Designing an antibody Fv against Immunity protein 50

The target is Immunity protein 50 from Cytophagales, possibly a single domain of it: MEIELEELLSNYVVGDGQISTLKINLDYHDDSKSTTTVELFIRKRAKKDKLEKCKIELQFEKVIEVGISEDFGSSYYSDITLVKQENGSYYFSLDPYGNTGQPHADDNLVITAKSLYIHIEGKKAASDIKS

The starting Fv, numbered sequentially along each chain, is: VH: QVQLQQSGAELVKPGASVKLSCKASGYDFTDLHMYWVKQRPGQGLEWIGEIKPSSGRTNFNEKFKSKATLTVDKSSSTAYMQLSSLTSEDSAVYYCTRRDLEFYWGQGTLVTVSA VL: DIQMTQSPASLSVSVGETVTITCRASENIQYKLAWYQQKQGKSPQLLVYAANVLADGVPSRFSGSGSGTQYSLKINSLQSEDFGSYYCQHNYGRPVTFGGGTKLEIK

Computed backbone of the complex, before any changes:
């Protein structure tokens, strides 16, 4: 199910999650065809003030920049920056420096792209996210 | 169960340094940020800073950047905060708290700075 | 820095009453708000996280609500154990900041 960024930010808890996959496909002949896909285990706000575990896919298209210095020591992340910038592009980081909610020069795991598509996968057993 | 066991109360003289500890158990210490928080008697809560144990990366409230040093020892699952050049303004209870969706707090360490 | 303006600073109320404590953030904090209860001489105890999710073991008489810059903690049918101090905290930007606190006293 595809959703808008505003719905993601208001109806989901996207921080304090777990990285499932990160896929980077760069087209050096036509950078408008470059993509990056991020799959995360996060939580959806449910009735009665509860959280339900879910999995999302962030599909970045027309990728402008990817900056990753990843230690792979943990799949868990605490903070996230995901914003639509004034120029219309999307800025994303799963390892933001300082967690200001805004881009920062020392952010890690950074993707900048002209387009973002957000897909919620069908419901699965939430036990697979964290033991 | 998650537990954060903080070191015992400190009585120290002005100008000295003190190193406080926070031993974590019940979760993978390297997965989650540790915060440090100050509370002076009868006053509110102030965030000092944070450390990500896996990388050692820190971020500080500018007010405390020259006062506090945050470190970890991954092998003992222990976070440390050193406070330097102590003054009476540093007399407070200091908490460690582990950031996840649900924060877990240590019991606090009382630091008293007295001539 | 994001400022958290918490009100009221104190309340004097009776057991069985319903109270609401509010926090206003100086900018949109996107539901990244927690509520704590602190008894004298004790560490803060989490009540609500992610604006409206109750922490484990917290009675259902507590509830959180709000979005954007405006958030509230509601306590229905106060019990004697609910008296103490309450704090909000954002975890959106840096530095992390807390509200100034609300002291809830028995009338």
């Amino acid at each position: 199910m595809e959703i808008e960024l505003e719905e993601l930010l208001s109806n989901y808890v996207v921080g304090d999650g777990q990285i499932s996959t990160l896929k980077i496909n760069l087209d050096y002949h036509d950078d408008s065809k470059s993509t990056t896909t991020v799959e995360l285990f996060i939580r959806k706000r449910a009735k009665k003030d509860k959280l339900e575990k879910c999995k999302i896919e962030l599909q970045f298209e027309k990728v402008i920049e990817v900056g990753i210095s990843e230690d792979f020591g943990s799949s868990y992340y605490s903070d996230i920056t995901l914003v639509k910038q004034e120029n219309g592009s999307y800025y994303f980081s799963l390892d933001p420096y300082g967690n200001t909610g805004q881009p920062h020069a020392d952010d890690n795991l950074v993707i900048t792209a002209k387009s973002l598509y957000i897909h919620i996968e069908g419901k699965k057993a939430a036990s697979d996210i964290k033991s | 169960q998650v537990q954060l066991q903080q070191s015992g109360a400190e009585l120290v003289k002005p100008g000295a340094s003190v190193k406080l500890s926070c031993k974590a158990s019940g979760y993978d210490f390297t997965d989650l940020h540790m915060y440090w928080v100050k509370q002076r008697p009868g006053q509110g809560l102030e965030w000092i800073g944070e450390i990500k144990p896996s990388s050692g990366r820190t971020n500080f409230n500018e007010k405390f950047k020259s006062k506090a040093t945050l470190t970890v020892d991954k092998s003992s699952s222990t976070a440390y905060m050193q406070l330097s050049s102590l003054t009476s303004e540093d007399s407070a209870v200091y908490y460690c708290t582990r950031r996840d969706l649900e924060f877990y707090w240590g019991q606090g360490t009382l630091v008293t700075v007295s001539a | 820095d994001i400022q958290m303006t918490q009100s009221p600073a104190s309340l004097s109320v009776s057991v069985g009453e319903t109270v609401t404590i509010t926090c206003r953030a100086s900018e949109n904090i996107q539901y990244k708000l927690a509520w704590y209860q602190q008894k004298q001489g004790k560490s803060p105890q989490l009540l609500v996280y992610a604006a409206n999710v109750l922490a484990d073991g917290v009675p259902s008489r507590f509830s959180g609500s709000g979005s954007g810059t405006q958030y509230s903690l509601k306590i229905n049918s106060l019990q004697s154990e609910d008296f103490g101090s309450y704090y909000c905290q954002h975890n959106y930007g840096r530095p992390v900041t807390f509200g100034g606190g609300t002291k809830l006293e028995i009338k």

All structures and effects of substitutions described here come from computer prediction, and none was measured.

In the starting parent sequence, heavy-chain Asp31 hydrogen-bonds to target Ser74 and rests against Tyr76, while light-chain Val53 touches target Leu51. What do you predict for target engagement with heavy-chain p.Asp31Ser plus light-chain p.Val53Leu? Probably much weaker engagement. The variant cannot be placed reliably on the target. Serine's shorter reach or leucine's extra bulk could be responsible.

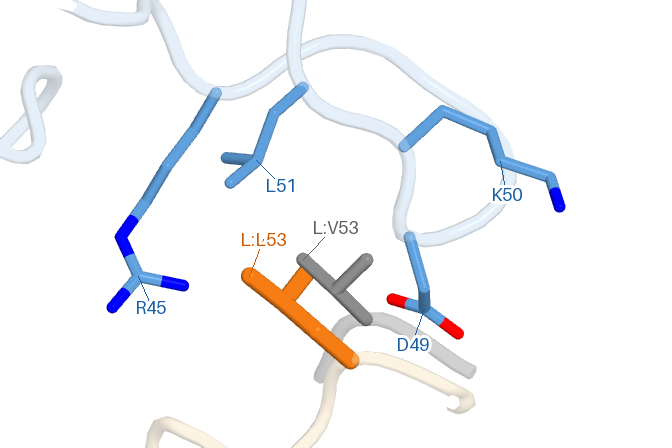
Light-chain p.Val53Leu near target Arg45, Asp49 and Leu51, with the old side chain gray, the new one orange and target residues blue. Each close-up shows one of several predicted models, with close polar atoms joined by dashes; the text follows the consensus of the predictions, so the two can differ.

Heavy-chain Leu101, in CDR-H3, lies against target Asp16 and Arg43; neighboring Glu102 has no steady contact. Is the heavy-chain p.Leu101Asp, p.Glu102Phe variant predicted to bind more strongly? No, it appears to bind far more weakly. Asp101 forms a salt bridge with target Arg43 and Phe102 finds no lasting partner, while heavy-chain Arg99 loses its hydrogen bond to the target Ser78 backbone. The bridge may not repay the loss of leucine's nonpolar surface.

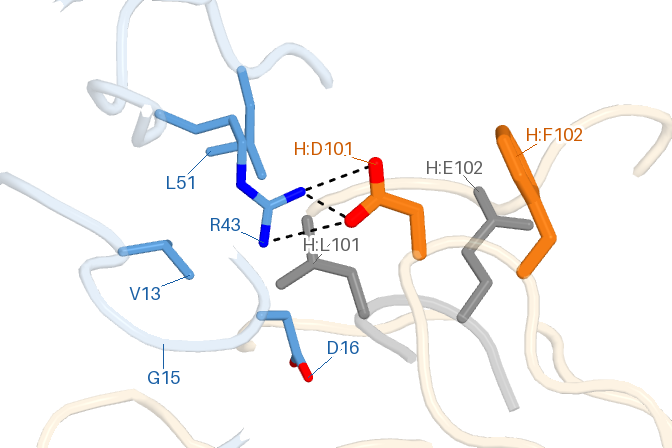
Heavy-chain p.Leu101Asp and p.Glu102Phe with target Val13, Asp16 and Arg43.

Do heavy-chain p.Asp31Ser, beside target Ser74 and Tyr76, and heavy-chain p.Glu102Phe, at a position without steady contact, make the binder stickier? No, it is predicted to be much less sticky. No dependable binding arrangement emerges. Both substitutions remove a negative charge and both have appeared in weaker variants, but neither has been tested alone.

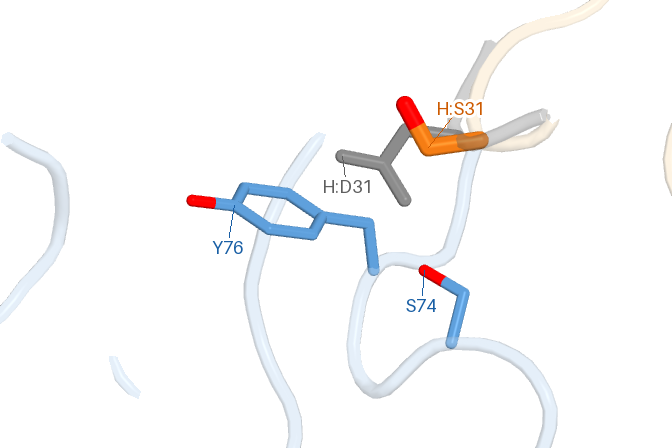
Heavy-chain p.Asp31Ser, overlaid on the parent's pose, with target Ser74 and Tyr76.

Light-chain Tyr31, in CDR-L1, leans on target Ser10 and Arg45. How should engagement respond to light-chain p.Tyr31Trp with heavy-chain p.Leu101Pro, next to target Asp16 and Arg43? The prediction is much weaker engagement. The binder shifts, leaving Trp31 on target Arg45 and Pro101 on target Arg43, and heavy-chain Arg99 again loses its backbone bond. Proline may distort CDR-H3, or the larger ring may displace the binder.

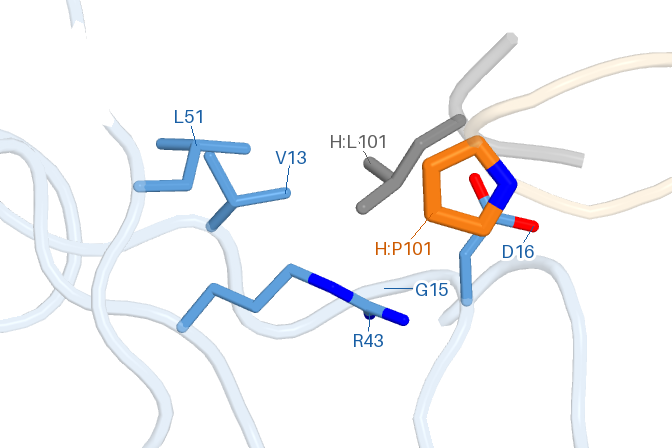
Heavy-chain p.Leu101Pro with target Val13, Asp16 and Arg43.

In CDR-L2, the backbone of light-chain Ala50 hydrogen-bonds to target Arg45, and Val53 meets target Leu51. Is the light-chain p.Ala50Lys, p.Val53Asn variant predicted to bind more strongly? No, far more weakly, and its position on the target is uncertain. Plausibly, lysine brings bulk and positive charge too near target Arg45, while polar asparagine is a poor partner for leucine.

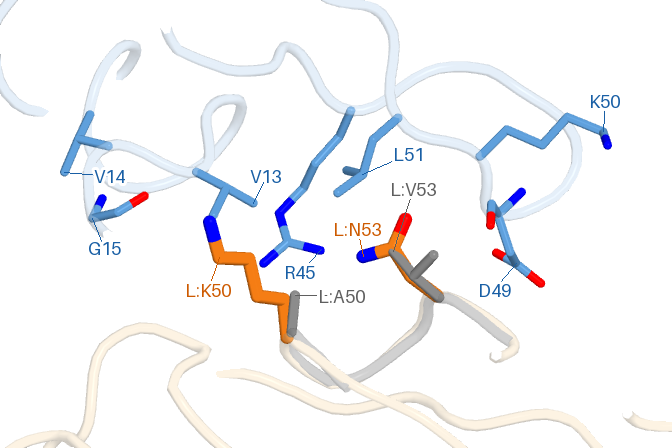
Light-chain p.Ala50Lys and p.Val53Asn, overlaid on the parent's pose, with target Arg45, Asp49 and Leu51.

Heavy-chain Arg99 forms salt bridges with target Asp16 and Asp79 and bonds to the Ser78 backbone. Does heavy-chain p.Arg99Ser, with light-chain p.Ala50Asp beside target Arg45, make the binder stickier? No, it is expected to be much less sticky. The model settles on no clear placement. Short, neutral serine cannot span the target's aspartates, a likely cost, though light-chain Asp50 may contribute.

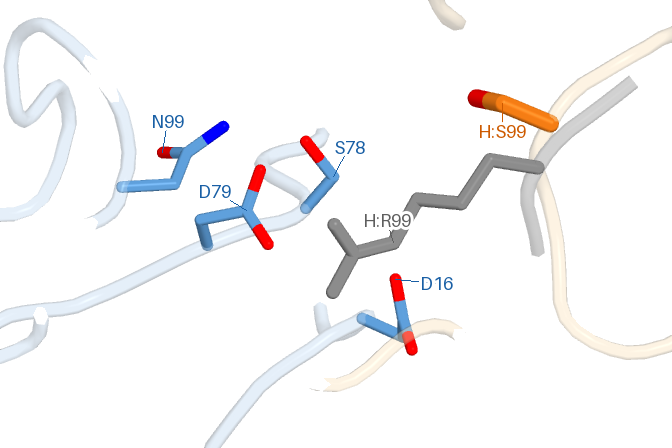
Heavy-chain p.Arg99Ser with target Asp16, Ser78 and Asp79.

Heavy-chain Asp100 pairs with target Lys130 but sits near the like-charged Asp16. Light-chain Gly93, in CDR-L3, only grazes target Gly98, Asn99 and Thr100. What follows for engagement from heavy-chain p.Asp100Gly plus light-chain p.Gly93Leu? Probably stronger engagement, so both enter the parent sequence. Leu93 settles against target Asn99 and Thr100, Gly100 just brushes target Asp16, and heavy-chain Leu101 trades target Asp16 for Leu51. Added packing and reduced repulsion may together outweigh the lost salt bridge.

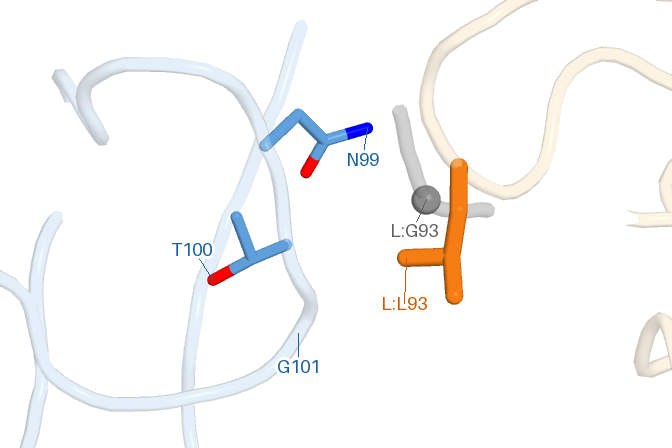
Light-chain p.Gly93Leu with target Asn99, Thr100 and Gly101.

Heavy-chain His33 hydrogen-bonds to target Ser78, heavy-chain Arg99 bridges target Asp16 and Asp79, and light-chain Asn91 has no steady contact. Is a variant with heavy-chain p.His33Lys and p.Arg99Lys and light-chain p.Asn91Asp predicted to bind more strongly? Yes, it appears to, and all three are kept. Both lysines lie against target Ser78; Lys99 preserves the salt bridges and Lys33 adds one to target Asp79. Extra positive charge at this acidic patch may help, despite Asp91 sitting near target Asp16.

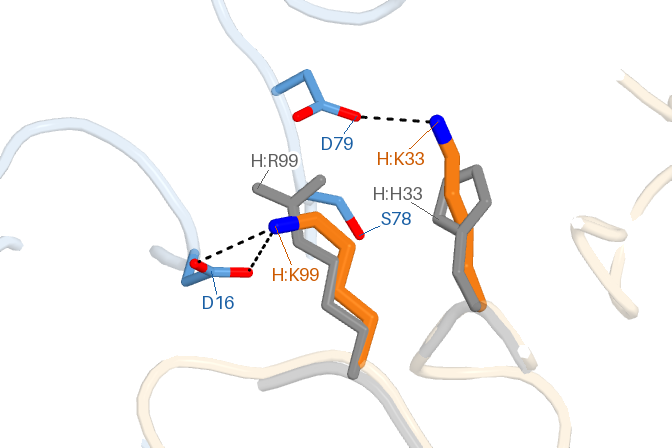
Heavy-chain p.Arg99Lys and p.His33Lys with target Asp16, Ser78 and Asp79.

Heavy-chain Arg98 has no steady contact, and light-chain Tyr31 now rests on target Arg45. Do heavy-chain p.Arg98Thr and light-chain p.Tyr31His make the binder stickier? No, less sticky by prediction. His31 still meets target Arg45 and Thr98 stays out of contact, but heavy-chain Lys99 loses its bridge to target Asp79. Arg98 may help position its neighbor.

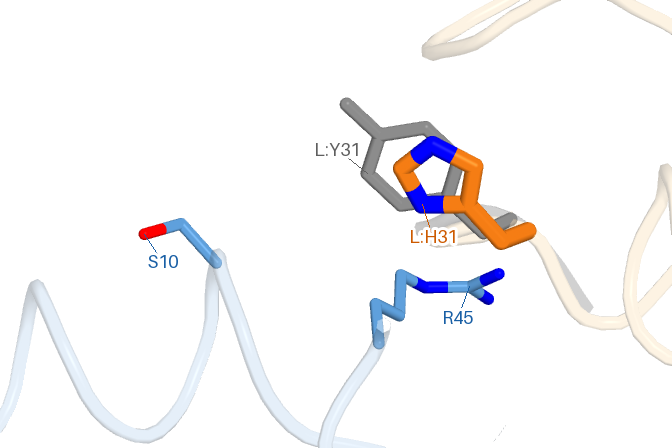
Light-chain p.Tyr31His with target Ser10 and Arg45.

Heavy-chain Asp31 still touches target Ser74 and Tyr76, and Lys33 engages target Ser78 and Asp79. What would heavy-chain p.Asp31Ser with p.Lys33His do to engagement? Probably weaken it greatly. Ser31 keeps target Tyr76 but loses the Ser74 hydrogen bond, while His33 bonds to target Ser78 without bridging to Asp79. Either missing interaction could matter.

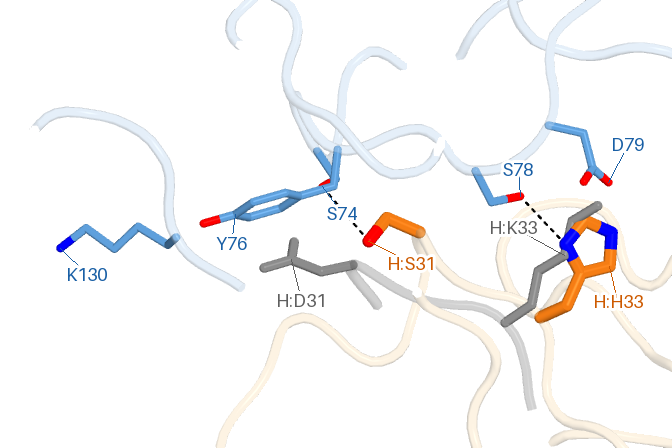
Heavy-chain p.Asp31Ser and p.Lys33His with target Ser74, Tyr76, Ser78 and Asp79.

Heavy-chain Leu32 lacks a steady contact, whereas light-chain Tyr31 lies on target Arg45. Is the variant with heavy-chain p.Leu32His and light-chain p.Tyr31Arg predicted to bind more strongly? Yes, and it becomes the parent sequence. Arg31 stays against target Arg45 and reaches the Ser10 backbone with a hydrogen bond, which may offset the like charges. His32 makes no steady contact but could act indirectly.

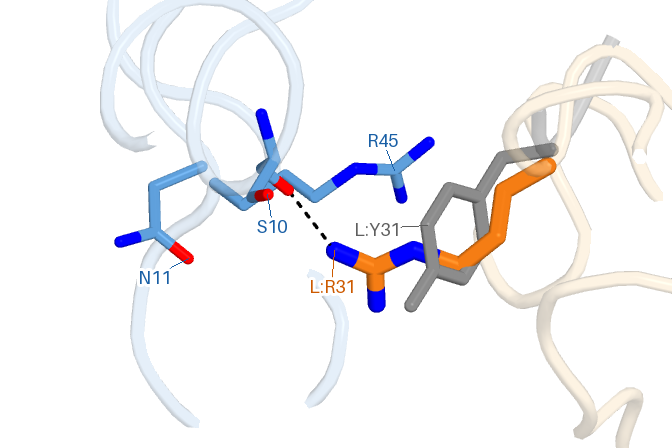
Light-chain p.Tyr31Arg with target Ser10, Asn11 and Arg45.

Heavy-chain Ser54, in CDR-H2, skims target Asp71, and light-chain Tyr92 bonds through its backbone to target Asn99. Do heavy-chain p.Ser54His and light-chain p.Tyr92Asp make the binder stickier? No, it is modelled as about equally sticky, so the parent sequence stays. His54 lies against target Asp71 and Gly73 and bonds to the Gly73 backbone, while Asp92 keeps its backbone bond. The contacts do not explain why these additions bring no gain.

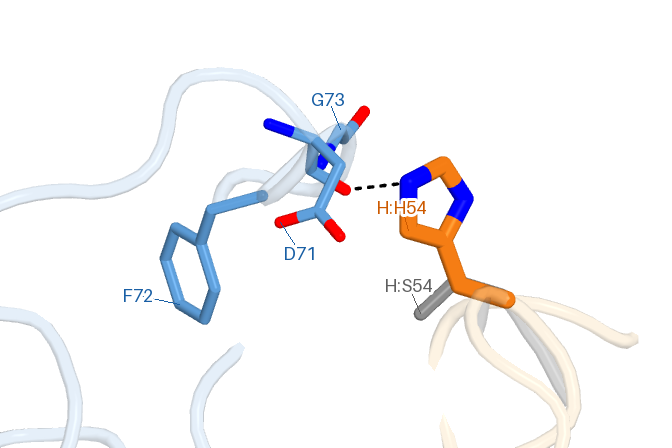
Heavy-chain p.Ser54His with target Asp71, Phe72 and Gly73.

Heavy-chain Gly100 brushes target Asp16, and light-chain Ala50 offers its backbone to target Arg45. What do you expect for engagement from heavy-chain p.Gly100Ser plus light-chain p.Ala50Ser? Probably little change, and neither is kept. Ser50 retains the backbone bond, Ser100 grazes target Asp16 and Ser131, and heavy-chain Arg98 gains a bond to the target Ser131 backbone. Both sites seem to accommodate a small, neutral side chain.

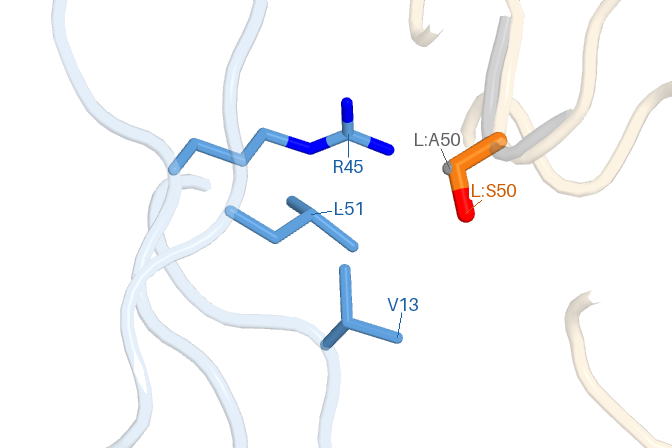
Light-chain p.Ala50Ser with target Val13, Arg45 and Leu51.

Heavy-chain Arg57 pairs with target Asp95 and lies on Tyr97, heavy-chain Leu101 meets target Asp16 and Arg43, and light-chain Leu93 touches target Thr100. Is a variant with heavy-chain p.Arg57Lys and p.Leu101Ser and light-chain p.Leu93Tyr predicted to bind more strongly? No, it appears weaker. Lys57 keeps the salt bridge but leaves target Tyr97, Ser101 hydrogen-bonds to target Arg43, and Tyr93 extends to target Gly101. Heavy-chain Asn59 also loses its bond to the target Gly98 backbone. Reduced heavy-chain packing may outweigh the additions.

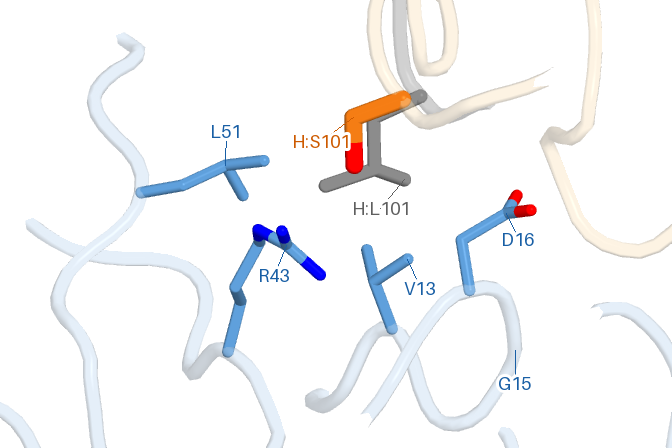
Heavy-chain p.Leu101Ser with target Val13, Asp16 and Arg43.

Light-chain Arg94 bridges to target Asp79, touches Gly98 and Asn99, and shares a backbone hydrogen bond with Asn99. Does light-chain p.Arg94Leu, with light-chain p.Arg31Thr by target Ser10 and Arg45 and heavy-chain p.Leu101Gly by target Asp16 and Arg43, make the binder stickier? No, the prediction is far less sticky. Leu94 keeps only target Gly98, Thr31 bonds to target Arg45 instead of Ser10, and Gly101 hardly reaches its partners. Heavy-chain Lys99 also loses its bridge to target Asp16. These losses probably add up.

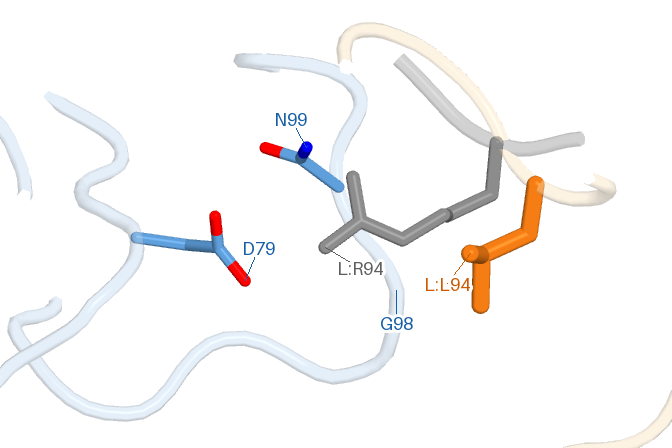
Light-chain p.Arg94Leu with target Asp79, Gly98 and Asn99.

Heavy-chain Asn59 bonds to the target Gly98 backbone, light-chain Tyr92 and Arg94 use their backbones to hold target Asn99, and Arg94 also pairs with target Asp79. How should heavy-chain p.Asn59Gln with light-chain p.Tyr92Ser and p.Arg94Ala affect engagement? Probably very little, and the parent sequence stands. Gln59 merely touches target Gly98 and the Arg94 salt bridge disappears, but both backbone bonds to target Asn99 survive. Those may matter more here than the side chains.

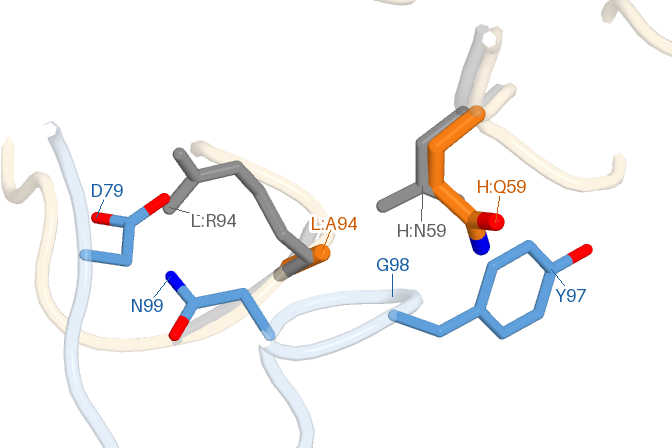
Light-chain p.Arg94Ala and heavy-chain p.Asn59Gln with target Asp79, Gly98 and Asn99.

The best design comes from round 11 and is predicted to bind far better than the start, with a confidently modelled interface. It carries heavy-chain p.Leu32His, p.His33Lys, p.Arg99Lys and p.Asp100Gly, and light-chain p.Tyr31Arg, p.Asn91Asp and p.Gly93Leu: VH: QVQLQQSGAELVKPGASVKLSCKASGYDFTDHKMYWVKQRPGQGLEWIGEIKPSSGRTNFNEKFKSKATLTVDKSSSTAYMQLSSLTSEDSAVYYCTRKGLEFYWGQGTLVTVSA VL: DIQMTQSPASLSVSVGETVTITCRASENIQRKLAWYQQKQGKSPQLLVYAANVLADGVPSRFSGSGSGTQYSLKINSLQSEDFGSYYCQHDYLRPVTFGGGTKLEIK

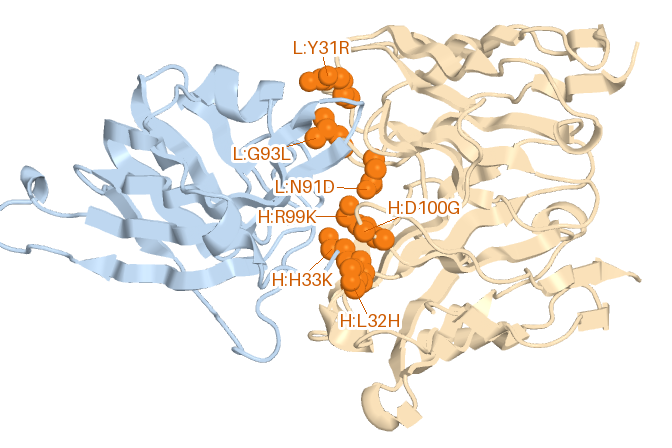
The final complex, with the target pale blue, the binder pale orange and side chains that differ from the start as orange spheres.

Since every round combined substitutions, individual preferences remain inferences. The predictions favor long, positive side chains at heavy-chain 33 and 99, facing target Asp16, Ser78 and Asp79, with a small neutral residue at heavy-chain 100. They favor keeping heavy-chain Asp31 by target Ser74, Tyr76 and Lys130, Arg57 by target Asp95 and Tyr97, and nonpolar Leu101 by target Asp16 and Arg43.

On the light chain, they favor arginine at 31 to reach target Ser10, a small neutral residue at 50 beside target Arg45, valine at 53 against target Leu51, and leucine at 93 against target Thr100. Light-chain 92 and 94 tolerate some side-chain changes where their backbone bonds to target Asn99 persist. The predictions argue against serine at heavy-chain 31 or 99, phenylalanine at heavy-chain 102, a charge at light-chain 50, and polar residues, glycine or proline in place of heavy-chain Leu101.